Q: What surface does this minibinder cover on its target, the SnoaL-like domain-containing protein from Seminavis robusta?

The target sequence: MMKSIKKLFSRKKNSHKSIDTASSAGGCDTSASEEQGRCETANEKVVRAYVQKLNDHDMDGARELVADGCRCIFTKADNMELGFNEMAAEVANMFDAFPDFNFRYDSSIDERRSDGVVIWSDFVPNGHHTGKPYGFGPCPAIEASGKYVENSPETLYFHVNEQGKICKLVAECEGEMAGPPGIYTQIGGFPLM

The starting binder: MIFTIEQIDKMEKVLEEFAAKYKKRNPKKSSEDKIMLFKISFMLSFVSDMRKRVKEEEKKKKK

A model of the two together, with the target as the first chain:
Amino acid sequence: MMKSIKKLFSRKKNSHKSIDTASSAGGCDTSASEEQGRCETANEKVVRAYVQKLNDHDMDGARELVADGCRCIFTKADNMELGFNEMAAEVANMFDAFPDFNFRYDSSIDERRSDGVVIWSDFVPNGHHTGKPYGFGPCPAIEASGKYVENSPETLYFHVNEQGKICKLVAECEGEMAGPPGIYTQIGGFPLM
Amino acid sequence: MIFTIEQIDKMEKVLEEFAAKYKKRNPKKSSEDKIMLFKISFMLSFVSDMRKRVKEEEKKKKK
Repeated sequence: MMKSIKKLFSRKKNSHKSIDTASSAGGCDTSASEEQGRCETANEKVVRAYVQKLNDHDMDGARELVADGCRCIFTKADNMELGFNEMAAEVANMFDAFPDFNFRYDSSIDERRSDGVVIWSDFVPNGHHTGKPYGFGPCPAIEASGKYVENSPETLYFHVNEQGKICKLVAECEGEMAGPPGIYTQIGGFPLM
Repeated sequence: MIFTIEQIDKMEKVLEEFAAKYKKRNPKKSSEDKIMLFKISFMLSFVSDMRKRVKEEEKKKKK
């Protein structure tokens, strides 16, 4: 009974066919984190699904949540832009080098009411360098060092279009260890050493 | 980790030499060269931020 209550989602009919109605048909979710007393918005659910794909190291799955032509902007790097595929390739390289790479388990994901932008707070890339050699740009790859890395906290801003796809991502960091250069520094890589 | 200004200057110089090399290789710039130039620029921005922090720490020590 309990595990089948609202989760039987298809209750609207003896059975329904919409997967989206199955997960949150008019009610709050029953997961531990969603029991905090509010329902997620549709855009928050898209971003949460994206976060899950990242922490599962599933960049192909993450890409399915992203619109063609998505712009990835890095404020710490003078607002430089990449397409999603180029960013995803770098993230996949990090997964290869850091098999336990993750971005923080209990980060909040909240839609801003003023403009509908979804904010992922406390995005913290972290892991142990136990996998493949890691390098970035012209910097030589460093063999698995065993070192723990943890970048400075970032805030990610997600724009979700009317088709429910992420079409713009802005990464903002005020700390000194940001992005691949921060990871490379922490594994003992002085750039180009 | 804190680097010295001399180390930061060396990093910046080497990165700028790489950037010049890739700018010269391909007037039309392949997507691989464009991505490499992006990565070098990202590293230069990181080095620039590091320099600011080291200089701020030096000012604090003088007080």

A: It covers a largely nonpolar patch of strands, loops and helices. The binder's second helix lies across target Phe74, Met80, Phe136 and Pro181, flanked by charged residues, while its first helix reaches target Pro138 and Phe190. All structures and binding effects here are computed, not measured, and may be mistaken.

Q: Binder Ile35, in the second helix, rests against target Glu86. What does I35R do?

A: Predicted binding is reduced, so the starting design remains the incumbent, the best so far. Arginine touches Glu86 but forms no salt bridge, so it may bring a charge without a compensating gain.

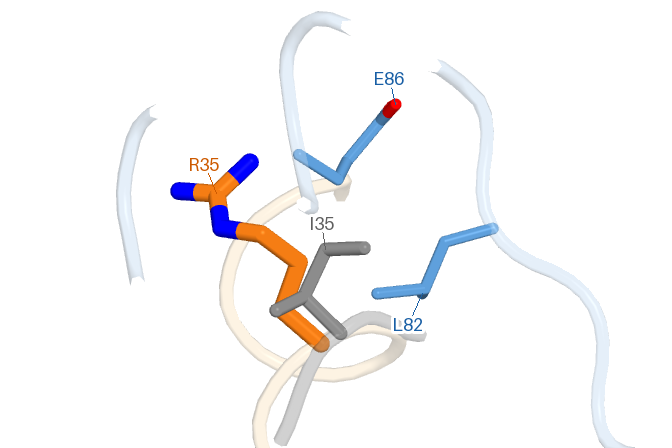
I35R beside target Leu82 and Glu86, with the old side chain gray, the new one orange and target residues blue. These views use one predicted model apiece and draw its polar contacts as dashes; the text counts only contacts that most of the models share.

Q: Further along that helix, Arg53 forms a salt bridge with target Glu176. How does R53Y fare?

A: It leaves predicted binding unchanged and is not kept. Tyrosine still lies against Glu176, suggesting that the charge pairing adds little.

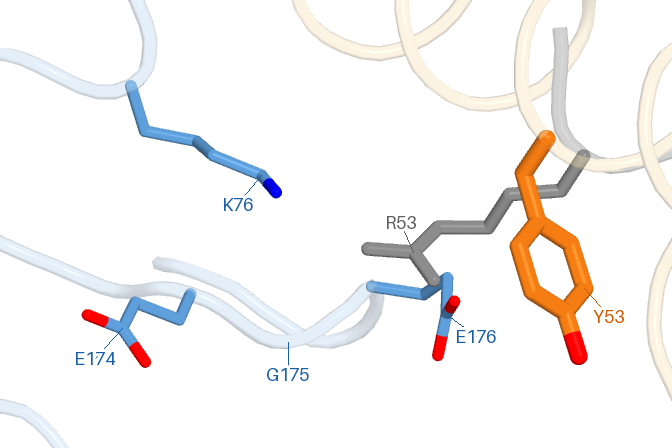
R53Y with target Lys76, Glu174, Gly175 and Glu176.

Q: What about F18R/I35L? Phe18, in the first helix, touches target Pro138, and Ile35 meets target Glu86.

A: Predicted binding is unchanged, and the incumbent stays. Both new side chains keep those partners. Leucine preserves the nonpolar character of position 35, and arginine's long stem may stand in for the ring.

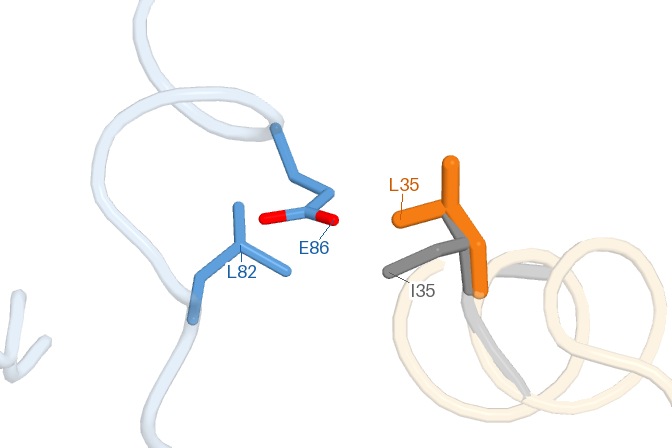
I35L with target Leu82 and Glu86.

Q: Met43, in the second helix, sits against target Phe136 and Pro181. What happens with M43E?

A: The candidate is dropped because predicted binding is reduced. Glutamate touches target Cys139 and Pro181 but loses Phe136. Placing a carboxylate among nonpolar groups probably costs it favorable contact with water.

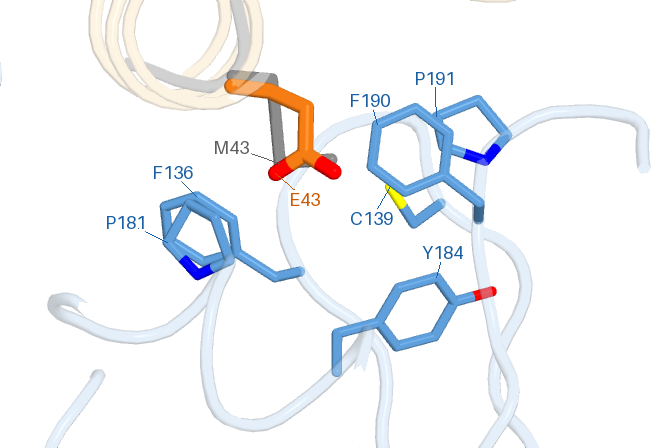
M43E with target Phe136, Cys139, Pro181, Tyr184, Phe190 and Pro191.

Q: In the first helix, Met11 contacts target Phe190 and Pro191. And M11I?

A: Predicted binding is improved, making this the new incumbent. Isoleucine keeps Phe190 and trades Pro191 for target Met193, although binder Val14 loses target Leu192 and Arg53 loses its salt bridge. A shorter side chain may let this end of the target settle more comfortably.

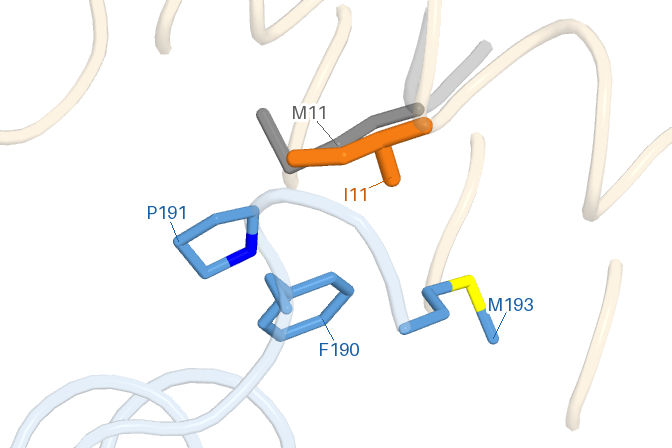
M11I with target Phe190, Pro191 and Met193.

Q: Phe38, in the second helix, lies over target Met80, Glu81 and Leu82. What follows from F38N?

A: Predicted binding is reduced, and phenylalanine stays. Asparagine reaches only Met80 and is probably too small and polar to cover this stretch of target strand.

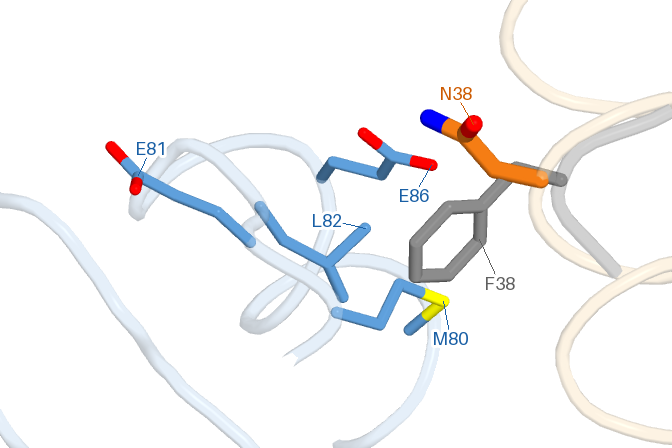
F38N with target Met80, Glu81, Leu82 and Glu86.

Q: Gln7, in the first helix, only grazes target Pro191. Does Q7V matter?

A: Yes, predicted binding is reduced, so it is set aside. Valine makes no lasting contact with the target. Its weaker preference for helices could contribute, but the contacts offer no clear explanation.

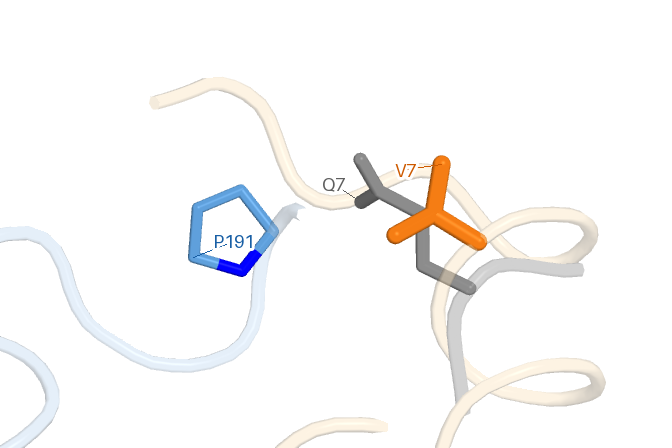
Q7V near target Pro191.

Q: F46Y/R53V alters two second-helix residues. Phe46 touches target Met177, Pro181 and Gly182. Arg53 now touches target Glu176, hydrogen-bonds to the Glu174 backbone and sits near the like charge of Lys76. What is the result?

A: With predicted binding unchanged, the incumbent holds. Tyrosine exchanges Met177 for target Phe190 and hydrogen-bonds to target Thr185, while valine keeps only Glu176. Gains and losses may cancel, or each may be minor.

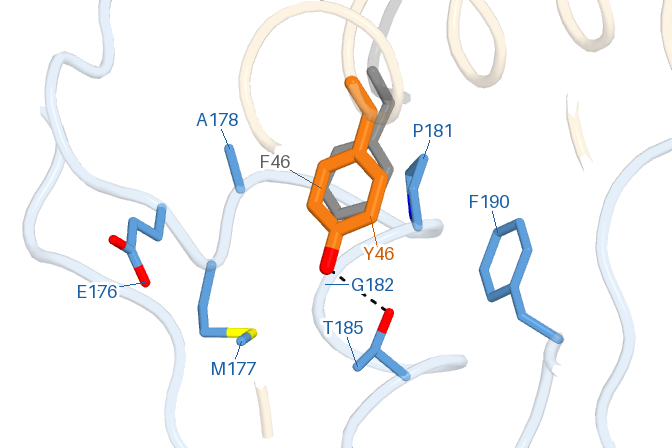
F46Y with target Glu176, Met177, Ala178, Pro181, Gly182, Thr185 and Phe190.

Q: Ile11 rests on target Phe190 and Met193. What comes of I11A?

A: Predicted binding is unchanged, and isoleucine is retained. Alanine touches target Phe190 and Pro191. The earlier gain may therefore owe more to removing methionine than to isoleucine's particular shape.

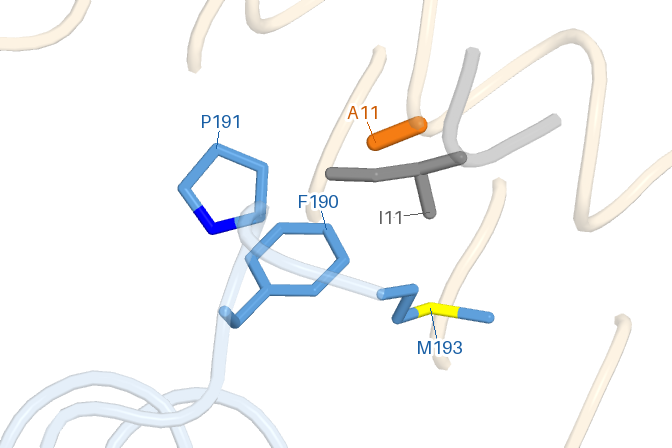
I11A with target Phe190, Pro191 and Met193.

Q: How about R53I, replacing the arginine that meets target Glu176 and the Glu174 backbone near Lys76?

A: This leaves predicted binding unchanged and is not adopted. Isoleucine touches only Glu176. Losing the hydrogen bond may be offset by removing a positive charge near Lys76, or the position may simply be undemanding.

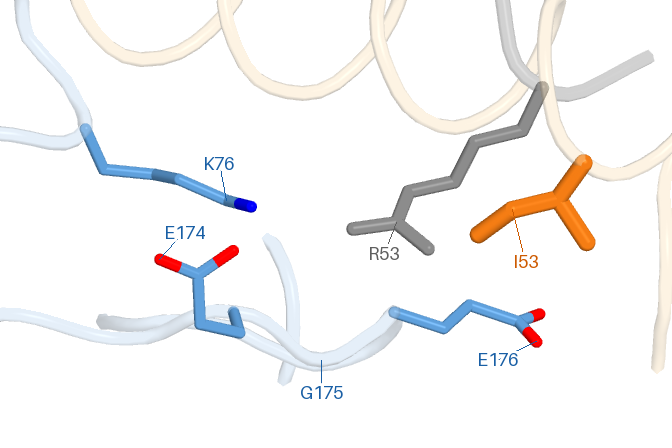
R53I with target Lys76, Glu174, Gly175 and Glu176.

Q: L15M/R53K pairs that arginine with Leu15, a first-helix residue touching target Met193. How does it compare?

A: Predicted binding is reduced, so neither change is kept. Methionine contacts target Pro138 instead, binder Val14 also loses Met193, and lysine keeps only Glu176. Given the tolerance at position 53, L15M is the likelier cause, though it is not tested alone.

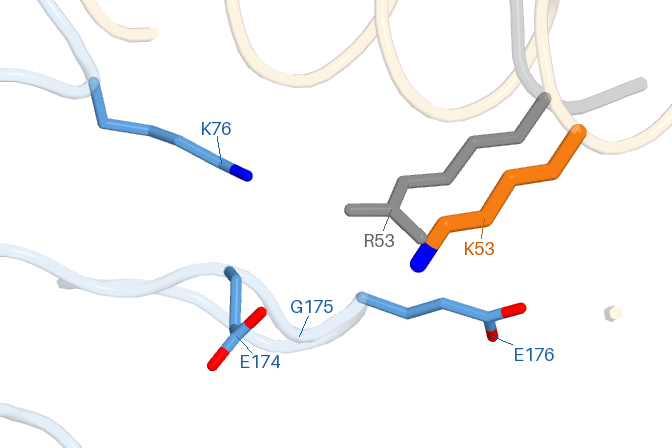
R53K, from L15M/R53K, with target Lys76, Glu174, Gly175 and Glu176.

Q: And M36K/R53K? Met36, in the second helix, covers target Gly137 and Pro138, and Arg53 lies by target Glu176.

A: Here predicted binding is unchanged, leaving the incumbent in place. Lys36 has no consistent target contact, while Lys53 touches Glu176. Methionine's contribution on this target loop seems dispensable.

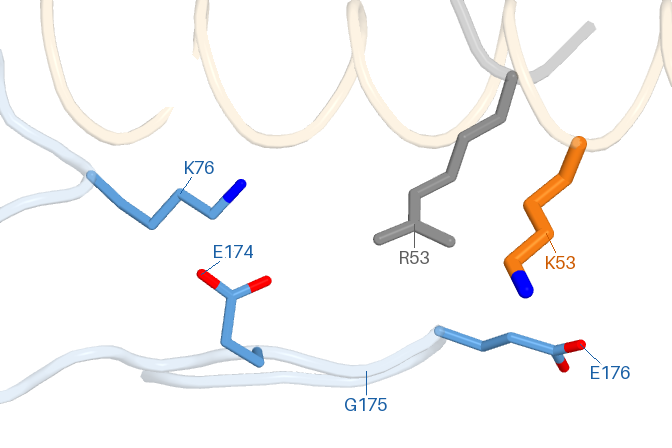
R53K, from M36K/R53K, with target Lys76, Glu174, Gly175 and Glu176.

Q: Phe3, in the binder's opening loop, contacts target Thr185, Phe190 and Pro191. Ser45, in the second helix, brushes target Ala77, Asp78 and Met80. What does F3Y/S45R do?

A: Predicted binding is reduced, and the pair is discarded. Tyrosine keeps only Phe190, while arginine touches target Lys76 and forms a salt bridge with Asp78. Lost nonpolar contact or a positive charge beside Lys76 could be responsible; the two cannot be separated.

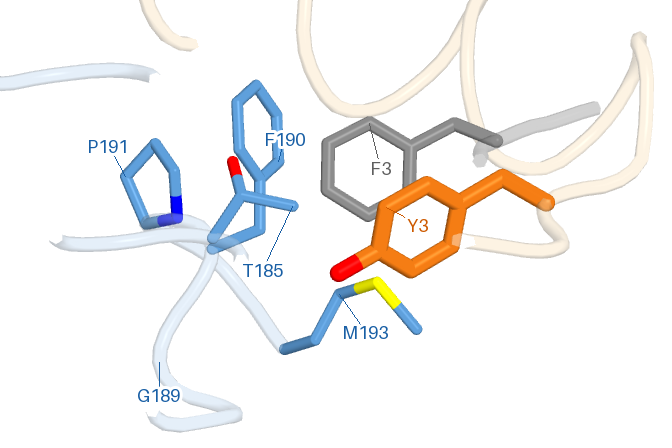
F3Y with target Thr185, Gly189, Phe190, Pro191 and Met193.

Q: Returning to Gln7 and its faint contact with target Pro191, what about Q7R?

A: Glutamine stays, as predicted binding is reduced. Like valine, arginine finds no stable target partner. It suits helices well, so helix preference cannot explain both results, and the cause remains unclear.

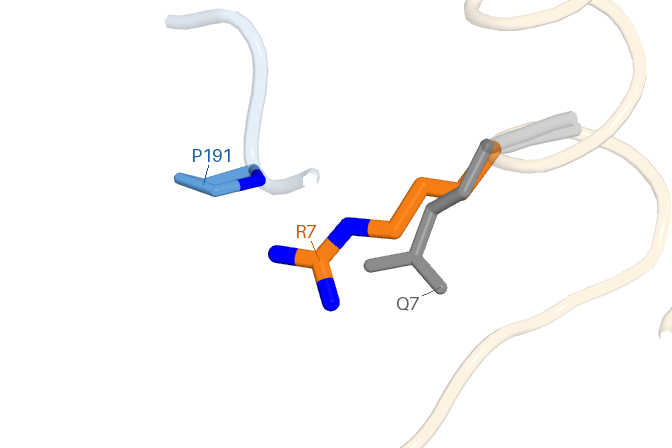
Q7R near target Pro191.

Q: F42W/M43L changes neighbors in the second helix. Phe42 touches target Ala77, Phe136, Pro180 and Pro181; Met43 now touches target Phe136, Cys139 and Phe190. What happens?

A: Predicted binding is improved, and this candidate becomes the incumbent. Both positions keep their partners. Tryptophan adds target Phe74, Lys76 and Cys173, and leucine adds target Pro138 and Pro181. Together they probably fill the nonpolar center more completely, though neither can be credited alone.

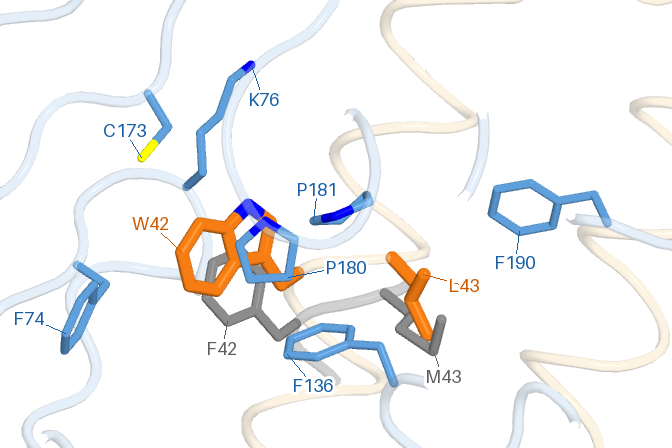
F42W/M43L with target Phe74, Lys76, Phe136, Cys173, Pro180, Pro181 and Phe190.

Q: In this incumbent, second-helix Met50 has no regular target contact, and Arg53 again forms a salt bridge with target Glu176. What of M50Q/R53V?

A: Predicted binding is unchanged, so it is not carried forward. Glutamine hydrogen-bonds to the Glu176 backbone, and valine touches that residue without the salt bridge. Polar contacts at this edge may gain little over contact with water.

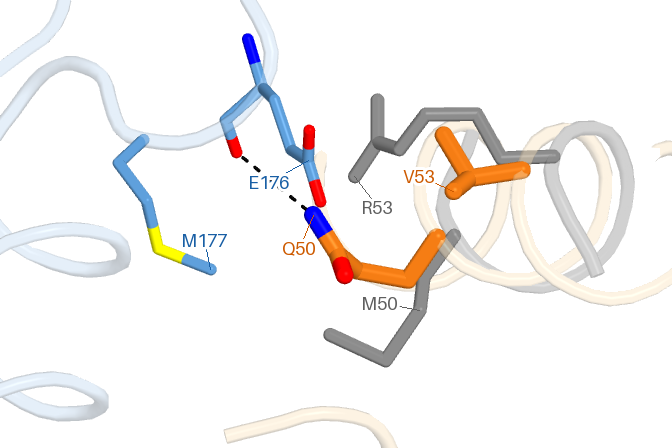
M50Q/R53V with target Glu176 and Met177.

Q: Ser45 now touches target Lys76 and hydrogen-bonds to its backbone, while Arg53 pairs with target Glu176. How does S45Q/R53K do?

A: The incumbent stands, with predicted binding unchanged. Gln45 and Lys53 touch the same partners without the hydrogen bond or salt bridge, suggesting that neither link is essential.

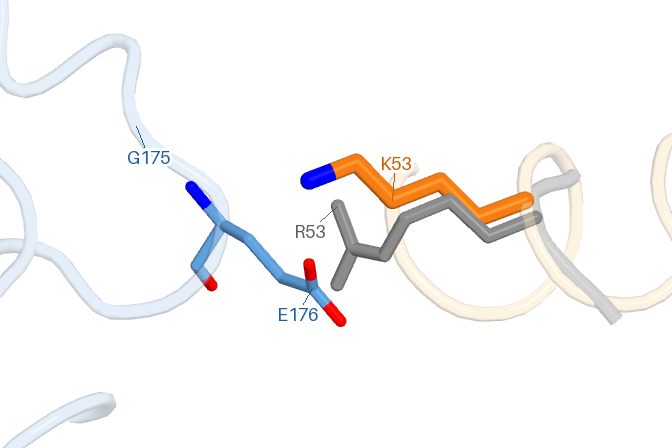
R53K, from S45Q/R53K, with target Gly175 and Glu176.

Q: Which design is best overall?

A: The one carrying M11I/F42W/M43L. Its predicted binding is greatly improved over the start, and its interface is modelled with confidence.

Its sequence: MIFTIEQIDKIEKVLEEFAAKYKKRNPKKSSEDKIMLFKISWLLSFVSDMRKRVKEEEKKKKK

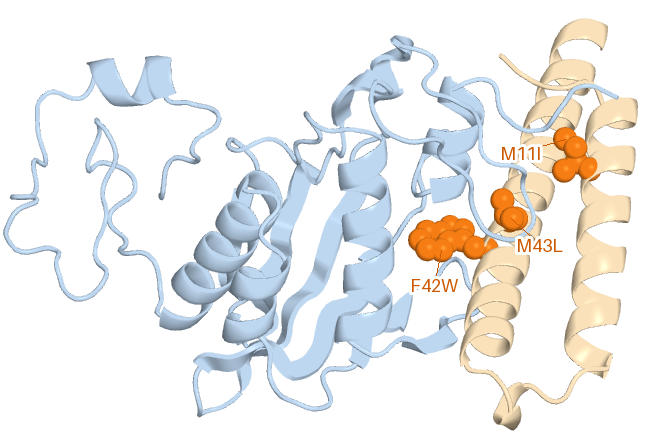
The final complex, with the target pale blue, the binder pale orange and side chains that differ from the start as orange spheres.

Q: What does this target want from a binder?

A: The predictions favor a nonpolar core on the second helix: a large ring at binder position 38 over target Met80 and Leu82, and tryptophan at 42 together with leucine at 43 around target Phe136 and Pro181. Aromatic Phe46 extends that surface, while binder Lys39 and Asp49 pair with target Glu90 and Lys76, though those pairings are untested. Near target Phe190, isoleucine or alanine suits position 11 better than methionine.

The predictions also favor keeping Gln7 and, less certainly, Phe3 and Leu15. They disfavor glutamate at 43, asparagine at 38 and arginine at 35. Position 53 accepts varied side chains, and the candidates that add polar links at the rim show no predicted gain, so close nonpolar fit at the center looks like the priority.